Fitting an antibody to a charged helical surface

A protein surface rich in charged side chains is comfortable in water, so a binder has to make up for the water it displaces. This site on a DUF1330 domain-containing protein from Alphaproteobacteria poses that problem: acids and lysines sit close together along its helices, next to a loop bearing an isoleucine and a histidine.

The target sequence is: MKGYWVCIYEKIHNEEKLKDYALKAKPAVEKFSGKFIIRGGKNRTNDGINSPRTVVVEFPDYNTAIECYDSKDYKEAHNILIGHAERHHQIVEGS

The starting antibody Fv is: VH: QVQLVQSGAEVKKPGASVKVSCKAFGYTFTNYGIHWVRQAPGQGLEWVGWIKRHRGKTNYAQKFQGRVTMTRDTSISTAYMELSRLRSDDTAVYYCARNEDKGNAMDIWGQGTMVTVSS VL: DIQMTQSPSSVSASVGDRVTIACRASESISTFLNWYQQRPGKAPQLLIYAAYVLQSGVPSRFSGSGSGTDFTLTINSLQPEDFATYYCQQSYDDPYTFGGGTKLEIK

All structures and binding effects here are model predictions, and experiments might show something different. Binder residues are marked VH or VL and numbered sequentially along each chain, not by an antibody scheme. Each variant is made from the running best and compared with it.

1. What does VL Y52F do to CDR-L2, where the tyrosine hydrogen-bonds to target His84 and the backbone of Ile82? The edit is expected to enhance affinity, and this variant becomes the running best. Phenylalanine gives up those bonds and rests against His84, suggesting that the ring alone suits this loop. Elsewhere, VL Tyr92 gains a backbone hydrogen bond to target Lys72, and VH Arg53 comes near the like charge of target Lys75.

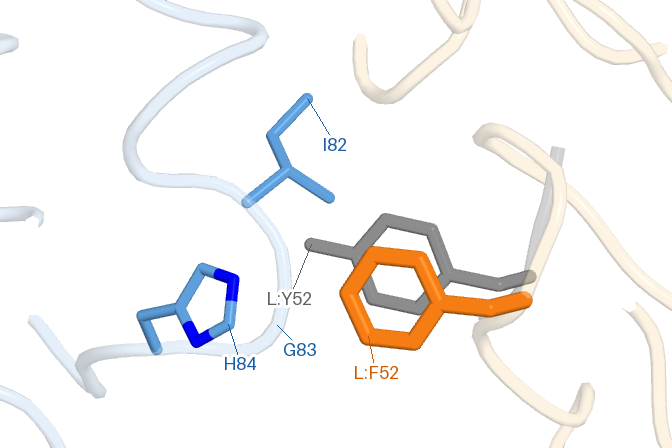
VL Y52F, with the old side chain in gray, the new one in orange, and target Ile82, Gly83 and His84 in blue. These views use one predicted model apiece and draw its polar contacts as dashes; a bond that most other predictions lack is treated as absent in the text.

2. How does VL F32R fare in CDR-L1, where the phenylalanine lies against target Lys75, Glu76 and Asn79? It is predicted to be strongly deleterious. No reliable bound arrangement emerges, perhaps because a charged group is a poor substitute for a ring that covers the carbon portions of these side chains.

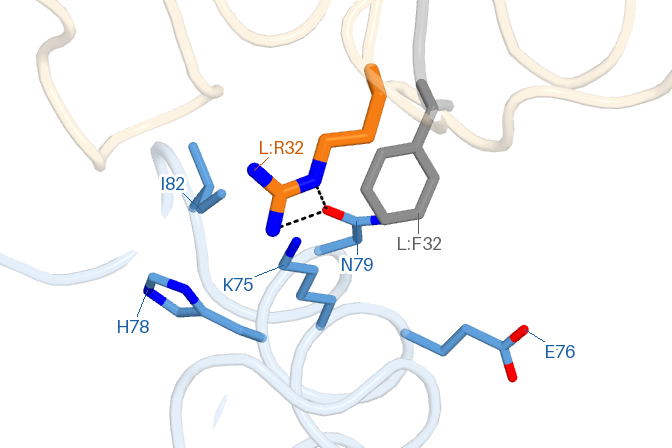
VL F32R beside target Lys75, Glu76, His78, Asn79 and Ile82.

3. The framework residue VL Tyr49 touches target Ile82, so what follows from Y49W? This edit is expected to hurt badly. The antibody can no longer be placed with confidence, and one possibility is that the larger indole does not fit.

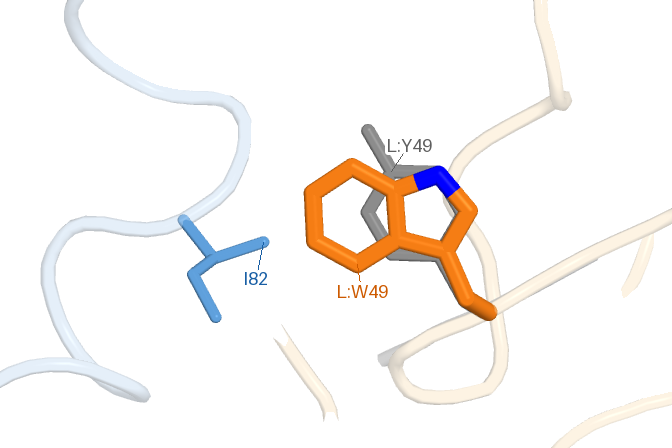
VL Y49W next to target Ile82.

4. What if VL F32Y adds a hydroxyl to the ring that meets target Lys75, Glu76 and Asn79? The addition is expected to reduce affinity sharply. The binding geometry becomes uncertain, possibly because the hydroxyl lacks room or a hydrogen-bond partner.

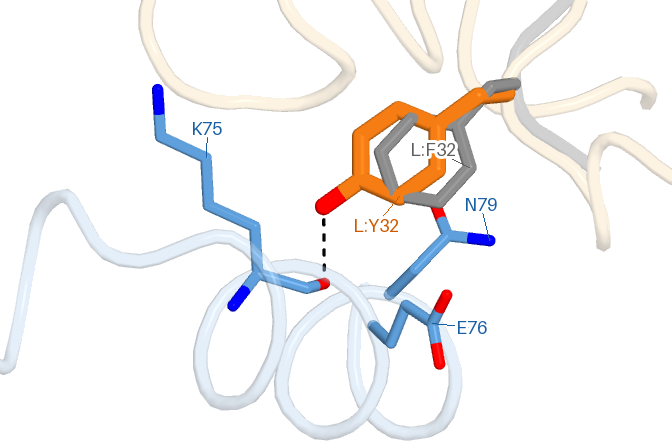
VL F32Y with target Lys75, Glu76 and Asn79.

5. In CDR-H2, VH Arg55 forms a salt bridge with target Glu67; what happens with R55G? The variant is predicted to be highly deleterious and has no dependable docked structure. Glycine removes the charge and loosens the backbone, and either could contribute.

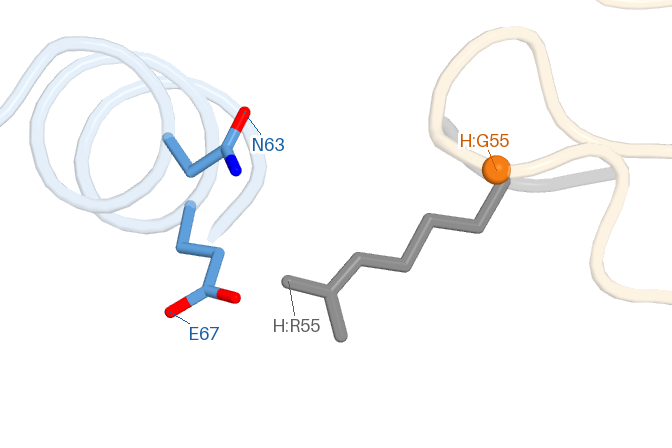
VH R55G near target Asn63 and Glu67.

6. What is the effect of VL Y92F in CDR-L3, where the tyrosine lies along target Lys72 and Glu76 and hydrogen-bonds to both? It is predicted to be neutral, so tyrosine stays. Phenylalanine retains the packing and the backbone bond to Lys72 but drops the bond to Glu76, which apparently adds little.

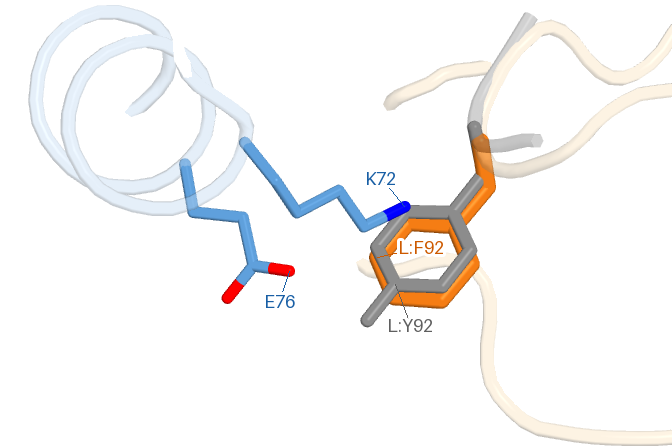
VL Y92F alongside target Lys72 and Glu76.

7. VH Asp101 in CDR-H3 touches and hydrogen-bonds to target Tyr69, forms a salt bridge with Lys75 and sits near Asp70; how does D101N compare? It is expected to enhance affinity greatly and is carried forward. Asparagine trades those contacts for a backbone hydrogen bond to Lys75. VH Lys102 now meets target His78, VL Phe52 reaches target Gly83, and VH Arg53 is no longer close to target Lys75. Relief of like-charge repulsion, together with the added packing, probably outweighs the lost salt bridge.

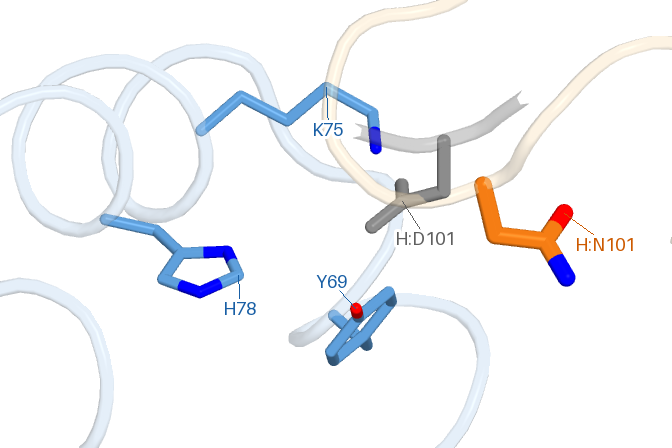
VH D101N among target Tyr69, Lys75 and His78.

8. What comes of VH R55N, which puts an amide in place of the arginine paired with target Glu67? The edit is expected to hurt. Asparagine makes no lasting contact with the target, presumably because it is short and uncharged.

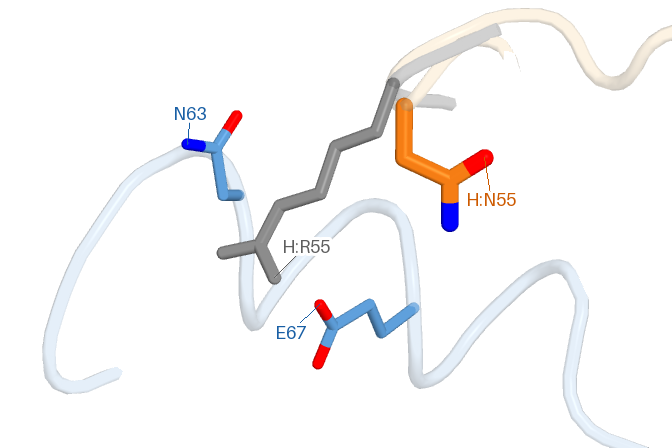
VH R55N with target Asn63 and Glu67.

9. How does VL F32V change things, given the ring's contacts with target Lys75, Glu76 and Asn79? The swap is predicted to be neutral and is not kept. Valine touches only Asn79, and VL Val53 loses target Ile82. A new hydrogen bond from VL Ser30 to target Asn79 may offset the reduced packing.

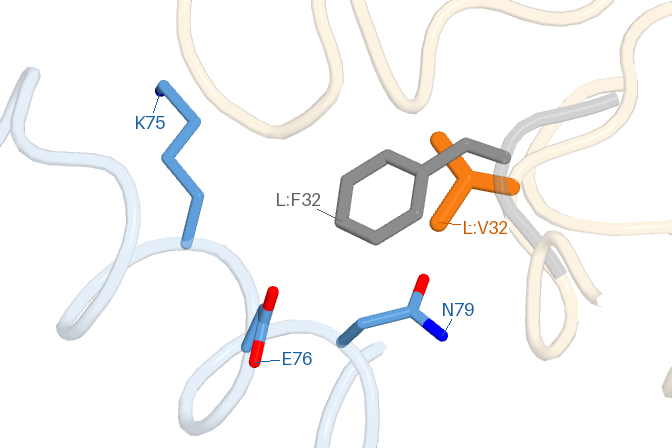
VL F32V beside target Lys75, Glu76 and Asn79.

10. And VL F32M, which replaces the same ring over target Lys75, Glu76 and Asn79? Affinity is expected to stay about the same, and phenylalanine remains. Methionine still reaches Lys75 and Asn79, suggesting that a flexible nonpolar chain can do much of the ring's work.

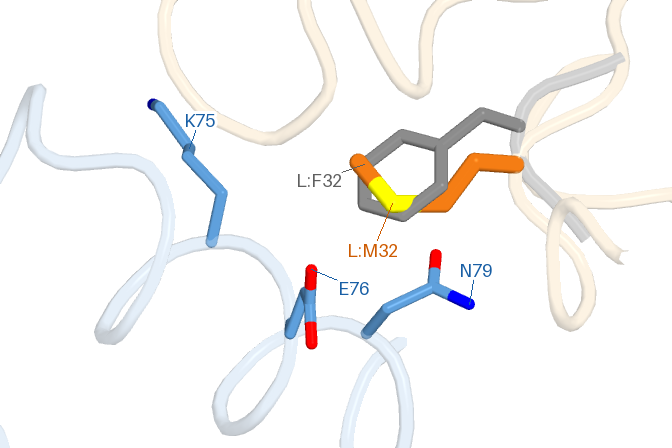
VL F32M near target Lys75, Glu76 and Asn79.

11. What happens when VL Y49M replaces the tyrosine resting on target Ile82? This variant is predicted to be neutral, leaving the running best unchanged. Methionine has no consistent target contact, while VL Ser30 gains a hydrogen bond to target Asn79. Losing the ring here seems easier to absorb than enlarging it.

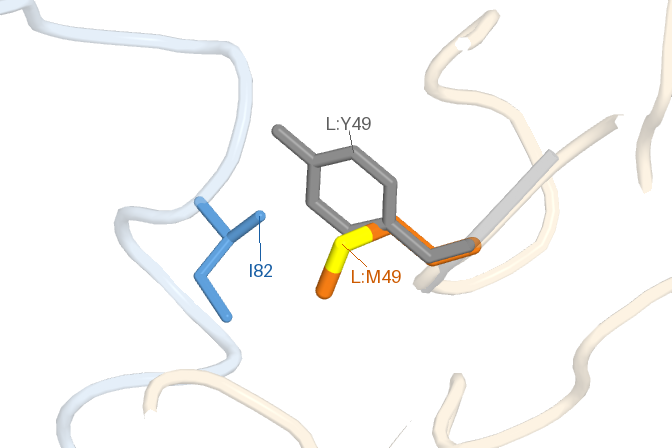
VL Y49M beside target Ile82.

12. Where does VL F32K lead, with lysine replacing the ring against target Lys75, Glu76 and Asn79? It is expected to reduce affinity severely, and no trustworthy complex results. As with arginine, a positive charge near Lys75 may cost more than Glu76 can repay.

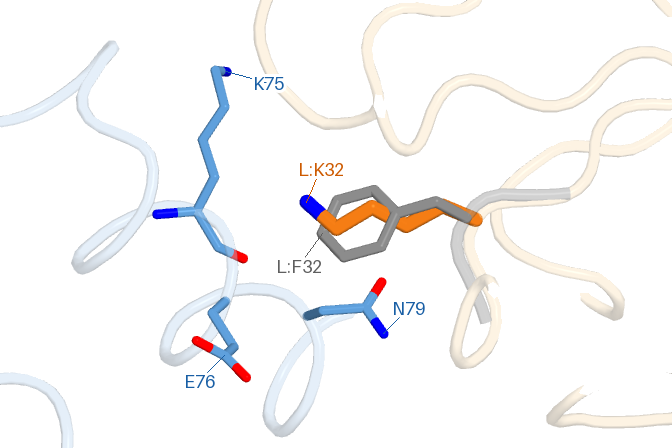
VL F32K with target Lys75, Glu76 and Asn79.

13. VH Arg53 in CDR-H2 makes a salt bridge with target Asp70, so what does R53H do? The edit is predicted to be deleterious. Histidine hydrogen-bonds to Asp70 and touches target Ile66, but this mostly uncharged ring probably cannot match the ion pair.

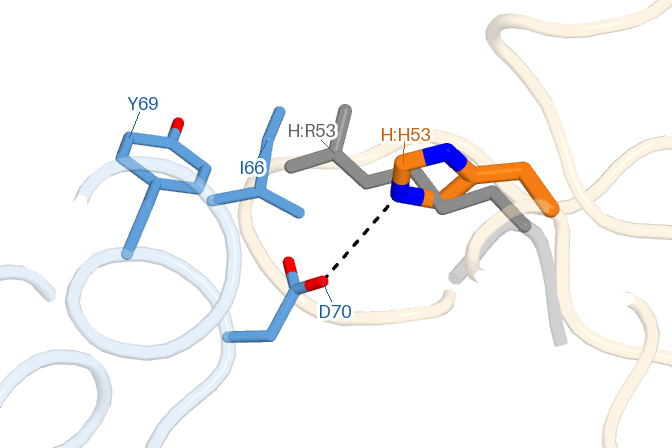
VH R53H among target Ile66, Tyr69 and Asp70.

14. What about VH N104Y in CDR-H3, where the asparagine by now only grazes target Lys75? It is expected to help and joins the running best. Tyrosine lies against Lys75, and its broad ring likely covers the lysine's hydrocarbon stem better than a small amide does.

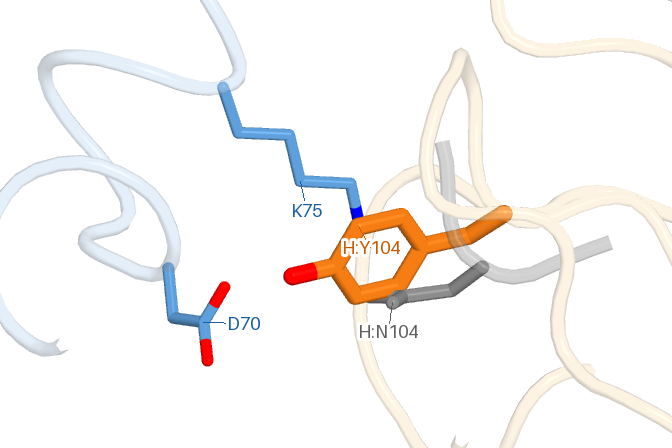
VH N104Y next to target Asp70 and Lys75.

15. With VH Tyr104 in place, how does VL F32V fare as a replacement for the ring on target Lys75, Glu76 and Asn79? This time it is predicted to be strongly deleterious. Valine touches Asn79 and Ile82, and the wider interface shifts. VH Tyr104 and VL Thr31 gain contacts with target Ile82, VH Lys102 loses target His78 and Ile82, and VH His54 exchanges target Asn63 for Asp70. Only N104Y separates this from the earlier valine variant, so the tyrosine may need the VL ring to hold the complex in register.

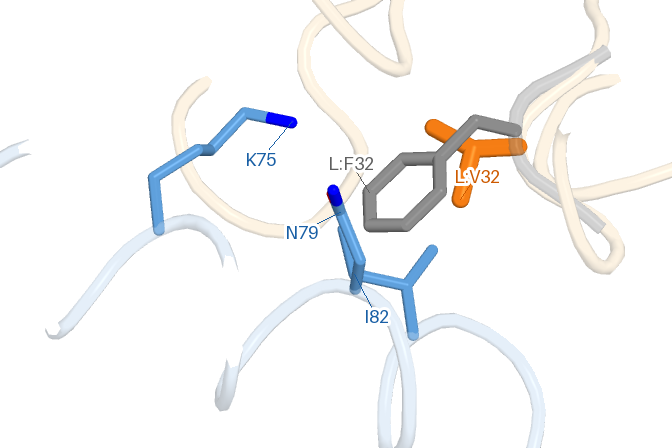
VL F32V with target Lys75, Asn79 and Ile82, the old binder laid onto the new pose.

16. What does VH R55K mean for the position whose arginine pairs with target Glu67? The exchange is predicted to be neutral, and arginine is retained. Lysine forms the same salt bridge, so a positive charge on a long side chain appears to be what matters.

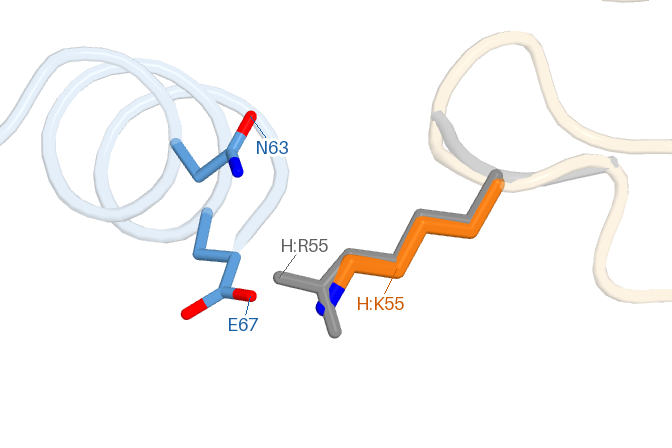
VH R55K beside target Asn63 and Glu67.

17. How does the interface respond to VL F32W, at the phenylalanine covering target Lys75, Glu76 and Asn79? The edit is expected to reduce affinity. Tryptophan keeps Lys75 and Asn79 but swaps Glu76 for Ile82. VH Tyr104 gains a hydrogen bond to target Asp70, while VH His54, VH Lys102 and VL Tyr49 lose target Ile66, His78 and Ile82, respectively. The extra bulk may push these partners apart.

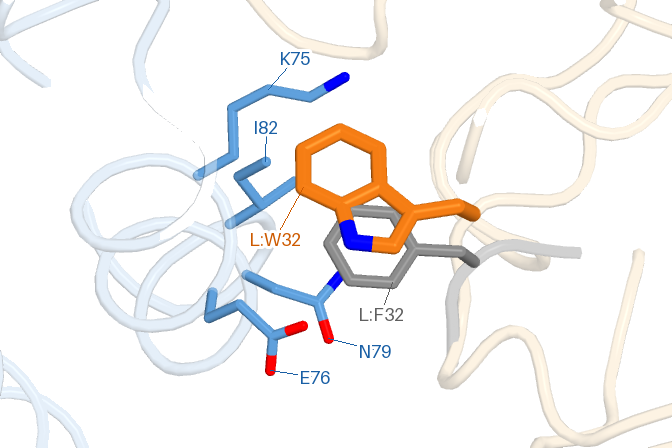
VL F32W among target Lys75, Glu76, Asn79 and Ile82.

The best design overall carries VL Y52F, VH D101N and VH N104Y. Together they are expected to enhance affinity greatly over the start, and the interface is modelled with confidence.

Its sequence is: VH: QVQLVQSGAEVKKPGASVKVSCKAFGYTFTNYGIHWVRQAPGQGLEWVGWIKRHRGKTNYAQKFQGRVTMTRDTSISTAYMELSRLRSDDTAVYYCARNENKGYAMDIWGQGTMVTVSS VL: DIQMTQSPSSVSASVGDRVTIACRASESISTFLNWYQQRPGKAPQLLIYAAFVLQSGVPSRFSGSGSGTDFTLTINSLQPEDFATYYCQQSYDDPYTFGGGTKLEIK

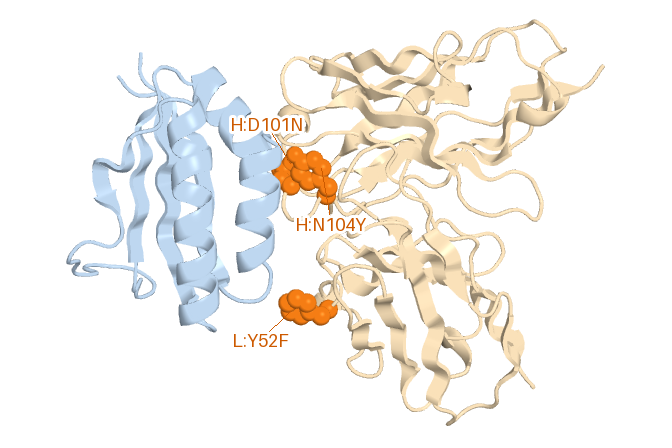
The whole final complex, with the target in pale blue, the binder in pale orange and the side chains that differ from the start as orange spheres.

Against this target, the predictions favor long, positive side chains at VH 53 and 55, facing target Asp70 and Glu67. They prefer a neutral amide to an acid at VH 101, and tyrosine at VH 104 against target Lys75. At VL 32, phenylalanine is the safest cover for target Lys75, Glu76 and Asn79. Methionine and valine are tolerated there alongside VH Asn104, but with VH Tyr104 valine is strongly disfavored and methionine is untested.

Around the target loop, the predictions favor phenylalanine at VL 52 against Gly83 and His84, while VL Tyr49, Ala50 and Val53 surround target Ile82. VL Tyr92 packs against target Lys72 and Glu76 with little apparent need for its hydroxyl, and VL Asp93, never varied, pairs with that lysine. The changes to avoid are a positive charge, a hydroxyl or extra bulk at VL 32, tryptophan at VL 49, and the loss of either CDR-H2 salt bridge.